# Designing a minibinder for an archaeal DUF59 protein

A histidine sits on a loop at our binding site, just ahead of a cysteine-proline-cysteine run. It belongs to the target, a DUF59 domain-containing protein from Archaea, and facing it is a 92-residue helical minibinder. Every structure and effect here is predicted, and none comes from measurement.

Target sequence: MSTRSYAKLQRQVAEVFANWQDPHGRGSLNENGDLKGIEISESGQIRMAINPAHPHCPCCLIDFRDLRTTLLKNKRINSVEINIIGIPANNRWANAINE

Starting binder: MPKKEKHIKKAEKYYKQLLALLKNKKINSEEFKKILKAFHKLMIKFSDDNDFAKNFAAWLKTASKNSKINRSKIKVVLNFYYENALDAIKKQ

Here is the predicted structure of the unmutated complex.
């Protein structure tokens, strides 16, 4: 995509994260420390690393799926991959989130 | 091997029964609770993570009674619960 379109995409993603409230009231995704890394490509691919604070919470599983779905509403985003780190069964979490 | 396969088939049966209840116009929450209770007994027999088993089963039970919760979300949590049950049985 163009340089202006890419800059706009980066700002739109940052706005999503700034407004994405934790289901346990720990602040936004930018504040709570769960987001450990993000890569946004110029081709519209997003790769994220999340370390969940609550590894036994169904609400958090749903919340991460909702985050992925919300990001995919942006026409400039072609794929979102959320990798789960730092908890037991992180691959099952990632599979449930990224289906 | 045959005992492990019987438990896997039982978990699959419970999963499919619960999915079928989610397809109905109105969720029969008493039948959902009954099948979920049986599935939970199977889960705790094999699972080494009591907090996971309790928290996810309790959520599913409550969600089946709440008409405001999107059924696709219930399916996500149910599938996750099922996949964990399969992994727990297979580790034996």
């Amino acid at each position: 995509m163009s340089t202006r379109s890419y800059a706009k995409l980066q700002r739109q993603v940052a706005e999503v994260f700034a407004n994405w409230q934790d289901p346990h009231g720990r602040g936004s995704l930018n504040e709570n420390g769960d987001l450990k890394g993000i890569e946004i490509s110029e081709s519209g691919q997003i790769r994220m690393a999340i370390n969940p604070a609550h590894p036994h919470c169904p609400c958090c599983l749903i919340d991460f799926r909702d985050l992925r779905t919300t990001l995919l509403k942006n026409k400039r985003i072609n794929s979102v991959e959320i990798n789960i780190i730092g908890i037991p069964a992180n691959n099952r979490w990632a599979n449930a989130i990224n289906e | 091997m045959p005992k492990k396969e019987k438990h896997i088939k039982k978990a699959e049966k419970y999963y499919k029964q619960l999915l079928a209840l989610l397809k109905n116009k109105k969720i029969n929450s008493e039948e959902f609770k009954k099948i979920l209770k049986a599935f939970h007994k199977l889960m705790i027999k094999f699972s080494d993570d009591n907090d996971f088993a309790k928290n996810f089963a309790a959520w599913l039970k409550t969600a089946s009674k709440n008409s405001k919760i999107n059924r696709s979300k219930i399916k996500v949590v149910l599938n996750f619960y099922y996949e964990n049950a399969l992994d727990a049985i297979k580790k034996q």

The binder's helix 3 lies against that histidine, H56, and nearby P58, while its helix 4 runs across the target's L61, I62, R65, R92, W93 and A96. All mutations are in the binder. Each mutant is built from and compared with the template, the best design so far.

## Mutant 1

Q: N84 on helix 4 packs against the target's R92 and hydrogen-bonds to it. Does N84T improve predicted binding?

A: Yes, and this mutant becomes the template. T84 keeps both interactions, so the contacts do not explain the gain. Threonine may simply present its polar group from a less flexible side chain.

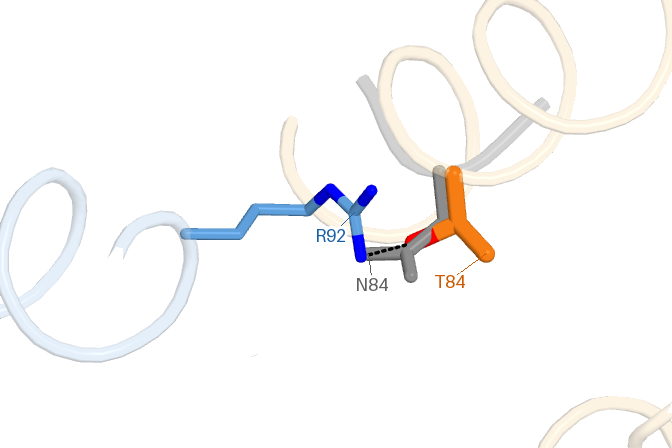
N84T beside the target's R92, with the old side chain gray, the new one orange and the target blue. In every panel, a dashed line is a polar contact in that particular model; a bond that most other predictions lack is treated as absent in the text.

## Mutant 2

Q: On helix 3, D51 rests on the target's H56 and F52 grazes it. F80 on helix 4 packs against the target's L61, R92, W93 and A96. Suppose we introduce D51E, F52L and F80I. What happens?

A: Predicted binding decreases sharply, and the template stays. E51 and L52 both pack on the histidine, but I80 misses W93, and the binder's F56 loses the target's C57. Removing the ring at 80 is a plausible cause, though it is not tested alone.

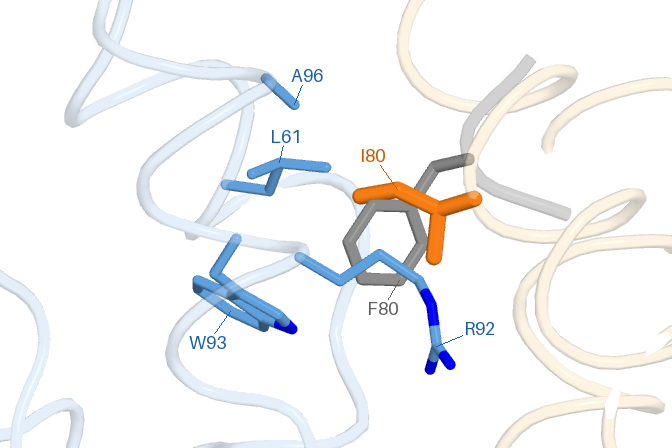
F80I with the target's L61, R92, W93 and A96.

## Mutant 3

Q: F56 on helix 3 covers the target's H56, C57 and P58, loop residue S67 has no steady target contact, and F80 lies against L61, R92, W93 and A96. Are F56W, S67P and F80V a good idea or a bad one?

A: A bad idea, by prediction: affinity drops steeply, so we discard them. W56 trades C57 for W93, P67 makes no lasting contact, and V80 retains only R92. A larger ring at 56 apparently does not compensate, but the blame cannot be divided.

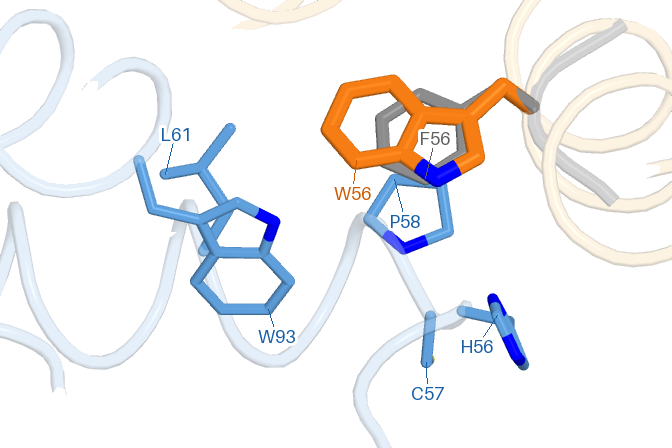
F56W with the target's H56, C57, P58, L61 and W93.

## Mutant 4

Q: E83 on helix 4 only brushes the target's R92. Tell me whether E83G compromises binding.

A: No, predicted binding is about the same, and the template is unchanged. The backbone of G83 hydrogen-bonds to R92, while T84 loses its own bond to that arginine. The exchange may roughly cancel out.

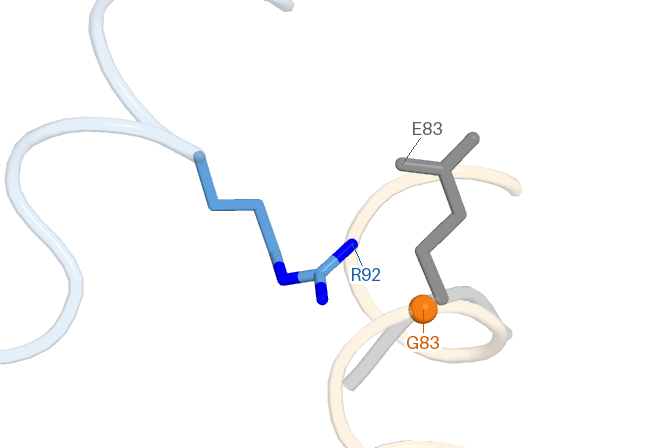
E83G beside the target's R92.

## Mutant 5

Q: Loop residue D49 now only skims the target's H56. The binder's F56 covers H56, C57 and P58, and F80 meets L61, R92, W93 and A96. Can D49S, F56H and F80W be regarded as beneficial?

A: No, they are predicted to be highly detrimental and are dropped. The binder has no reliable placement on the target, so we cannot read new contacts. Making one buried ring polar while enlarging another may disrupt the fit.

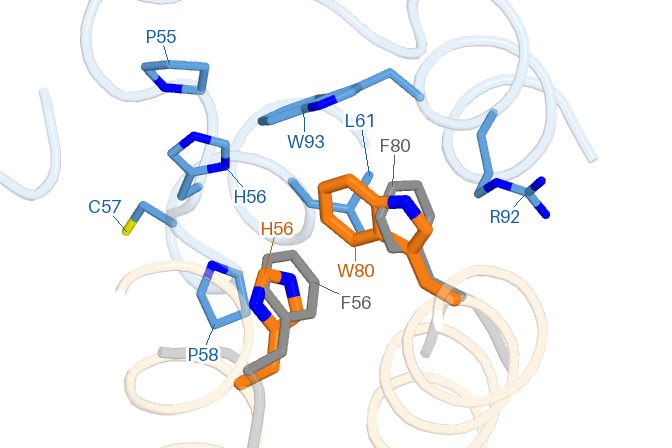
F80W and F56H with the target's P55, H56, C57, P58, L61, R92 and W93.

## Mutant 6

Q: On helix 4, S72 and N79 have no steady target contacts, while K73 packs on the target's I62 and forms a salt bridge with D66. Do S72E, K73N and N79K improve predicted binding?

A: Yes, and all three enter the template. N73 keeps I62 but gives up the bridge, E72 lightly touches R65, and K79 forms a salt bridge with the target's E99. That new charge pair is an attractive explanation, although no mutation here is isolated.

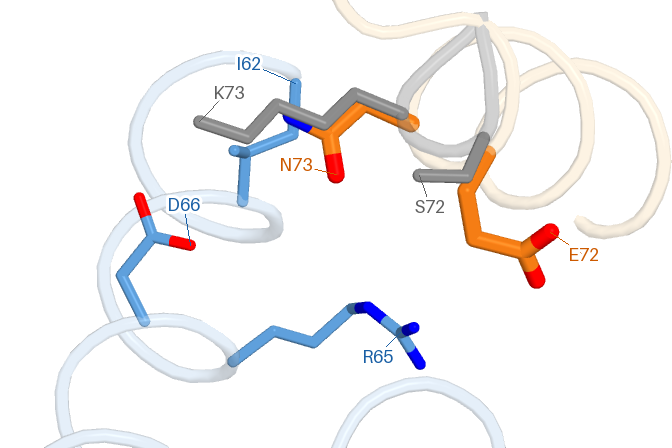
K73N and S72E with the target's I62, R65 and D66.

## Mutant 7

Q: In this template, F80 packs on the target's L61, R92 and W93. What happens if we introduce F80V alone?

A: Predicted binding decreases, so we keep F80. Valine reaches only L61. The binder's N55, F56 and T84 gain packing on the target's H56, L61 and R92, respectively, but this seems not to replace a ring lying against arginine and tryptophan.

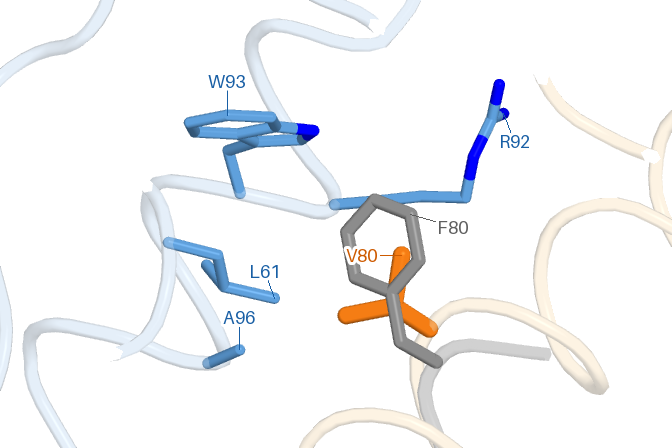
F80V with the target's L61, R92, W93 and A96.

## Mutant 8

Q: K75 on helix 4 has no lasting contact with the target. Is K75R a good idea or a bad one?

A: Neither, really: predicted binding holds steady, and K75 stays. R75 forms a salt bridge with the target's E99, and the binder's E72 gains one with R65. But R75 also approaches the like-charged R65, and repulsion may offset the attraction.

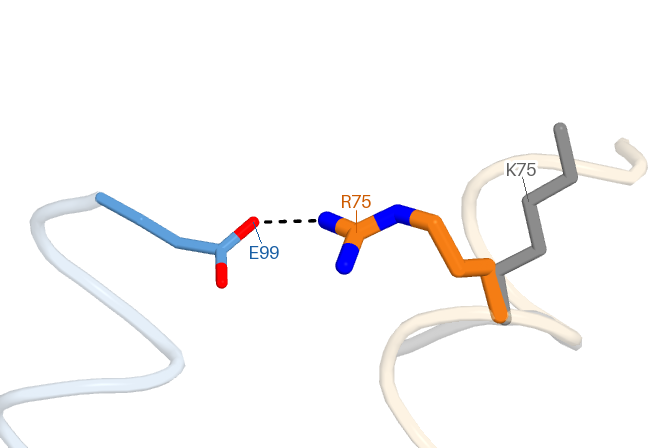
K75R with the target's E99.

## Mutant 9

Q: W59 on helix 3 packs on the target's P58 and I62. Tell me whether W59Y compromises binding.

A: No, predicted binding is essentially intact, though with no gain we keep W59. Tyrosine holds P58 and exchanges I62 for the target's C59. Either aromatic face can probably cover the proline ring.

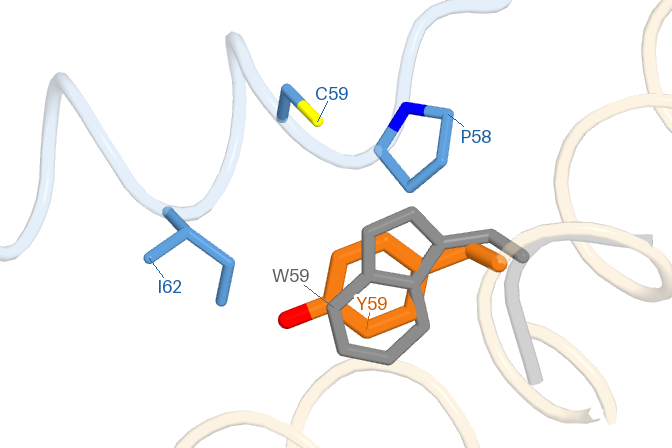
W59Y with the target's P58, C59 and I62.

## Mutant 10

Q: F80 sits against the target's L61, R92 and W93. Can F80W, on its own, be regarded as beneficial?

A: No, it is predicted to be strongly detrimental, and the template stands. W80 touches all those residues plus A96, but the binder's K79 loses its salt bridge with E99. The bulkier ring may shift helix 4 out of position. More contact need not mean a better fit.

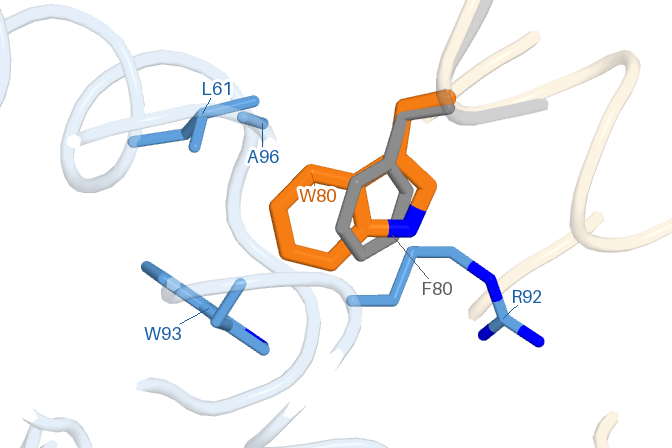
F80W with the target's L61, R92, W93 and A96.

## Mutant 11

Q: On helix 3, D51 packs on the target's H56 and N55 hydrogen-bonds to its backbone. F80 meets L61, R92 and W93. Do D51E, N55E and F80V improve predicted binding?

A: No, they make it worse and are set aside. Both glutamates pack on H56, but the backbone bond is gone. V80 reaches only L61, which the binder's F56 and V76 now also touch, and T84 packs on R92. F80V alone gives a similar decline, so it could account for this one.

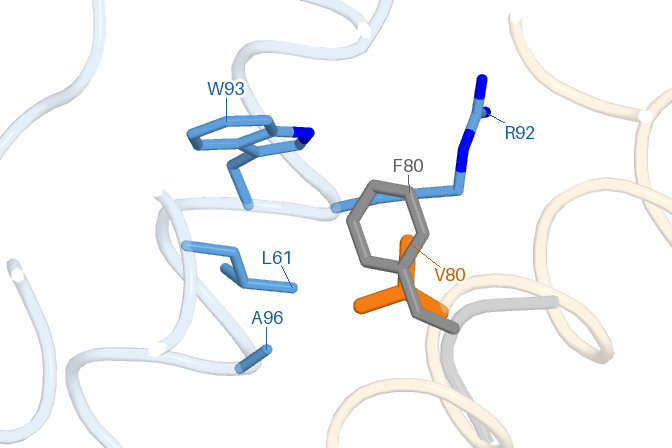
F80V with the target's L61, R92, W93 and A96.

## Mutant 12

Q: D51 rests on the target's H56, K75 has no steady partner, and E83 grazes R92. Suppose we combine D51E, K75R and E83G. What happens?

A: Predicted binding stays put, as does the template. E51 still packs on H56, and G83's backbone bonds to R92. Again R75 pairs with E99 while nearing R65, and E72 pairs with R65. Since K75R and E83G are each neutral alone, glutamate at 51 is probably tolerated too.

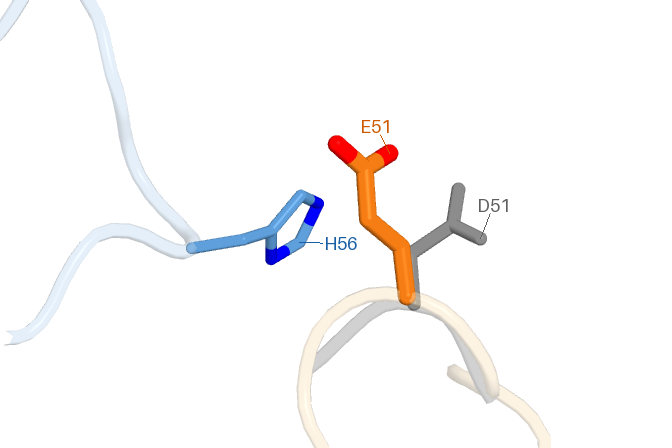
D51E beside the target's H56.

## Mutant 13

Q: The binder's L18 on helix 1 and T62 on helix 3 make no steady target contact, while D51 touches H56. Are L18G, D51E and T62K a good idea or a bad one?

A: A bad idea: predicted affinity falls a long way, and none is kept. No new side chain holds the target, and the interface shifts. The binder's N55, W59 and K79 lose the target's H56 backbone, P58 and E99, respectively, while F52 gains C57 and N73 hydrogen-bonds to R65 and D66. Since D51E seems tolerated elsewhere, G18 or K62 may disturb the binder's own fold; glycine often destabilizes helices.

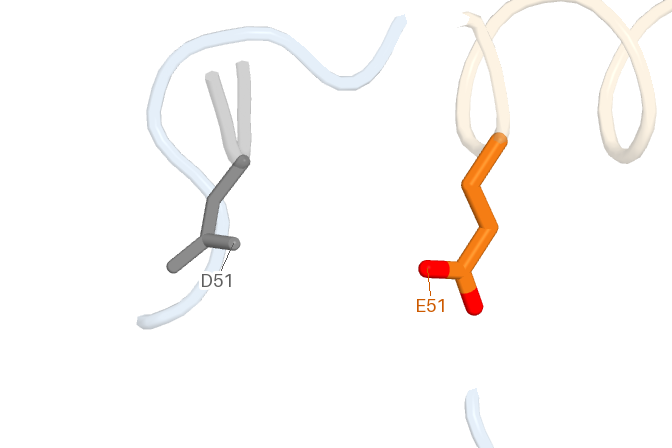
D51E, with the old binder laid onto the new pose and no target residue near enough to draw.

## Mutant 14

Q: D51 on helix 3 packs against the target's H56. Tell me whether D51P compromises binding.

A: Yes, predicted binding is compromised, so D51 remains. P51 still packs on H56, which leaves the contacts uninformative. Proline may constrain the backbone, or the histidine may prefer an acidic neighbor.

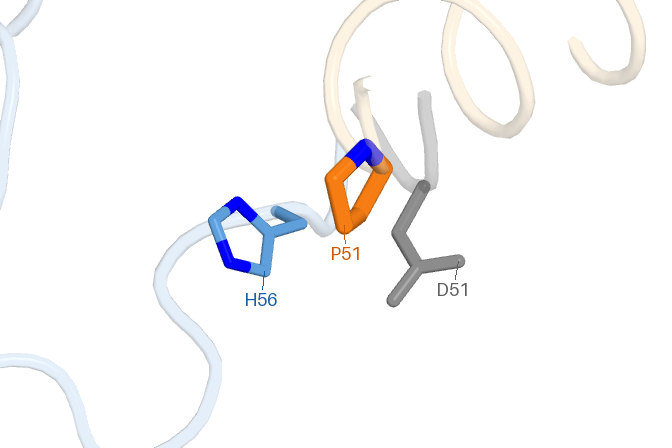
D51P beside the target's H56.

## Mutant 15

Q: F80 packs on the target's L61, R92 and W93. Can F80G be regarded as beneficial?

A: No, it is predicted to be severely detrimental, and we retain F80. G80 only skims L61 and A96. The binder's F56 and V76 pick up L61, and K79 picks up A96, but removing the ring probably leaves a gap they cannot fill and loosens the helix.

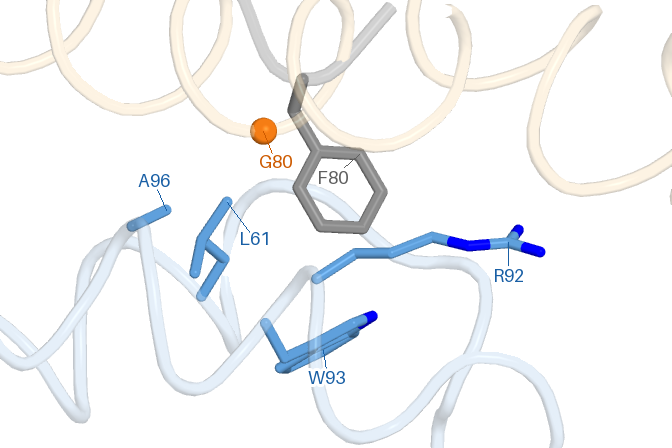
F80G with the target's L61, R92, W93 and A96.

## Mutant 16

Q: The binder's F56 covers the target's H56, C57 and P58, W59 covers P58 and I62, and E83 brushes R92. Do F56V, W59Y and E83D improve predicted binding?

A: No, they make it much worse, and the template is unchanged. V56 and Y59 reach only P58, while D83 and T84 pack on R92. W59Y is neutral alone and position 83 tolerates glycine, so F56V is the likeliest cause, though it is not isolated.

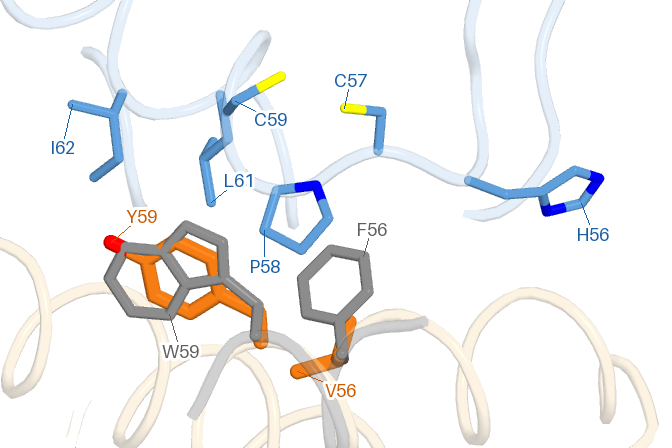
W59Y and F56V with the target's H56, C57, P58, C59, L61 and I62.

## What this target wants

The best design is mutant 6, carrying N84T, S72E, K73N and N79K. It is predicted to bind better than the start, with a confidently modelled interface.

Final binder: MPKKEKHIKKAEKYYKQLLALLKNKKINSEEFKKILKAFHKLMIKFSDDNDFAKNFAAWLKTASKNSKINRENIKVVLKFYYETALDAIKKQ

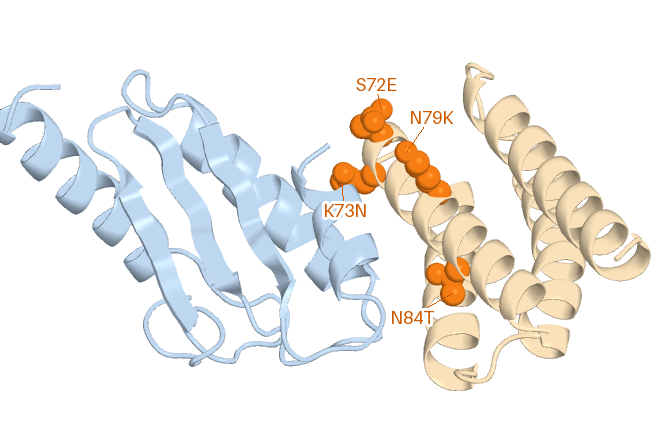
The final complex, with the target pale blue, the binder pale orange and side chains that differ from the start as orange spheres.

The predictions favor phenylalanine at binder position 80, against the target's L61, R92 and W93. Valine, glycine and tryptophan each do worse there, suggesting that size and shape must both match. They also favor keeping F56 over the target's H56, C57 and P58, although its replacements are tested only in combination. Binder position 59 accepts tryptophan or tyrosine against P58, while V76 and V77, never varied, add packing on R65, P58 and I62.

Around this core, the favored binder is polar. D51 and N55 meet the target's H56, T84 and D87 hold R92, and K79, introduced together with E72 and N73, pairs with E99. Further salt bridges from K75R bring no predicted gain. The predictions argue against resizing the phenylalanines, placing proline at 51, and assuming that residues away from the interface are free to change.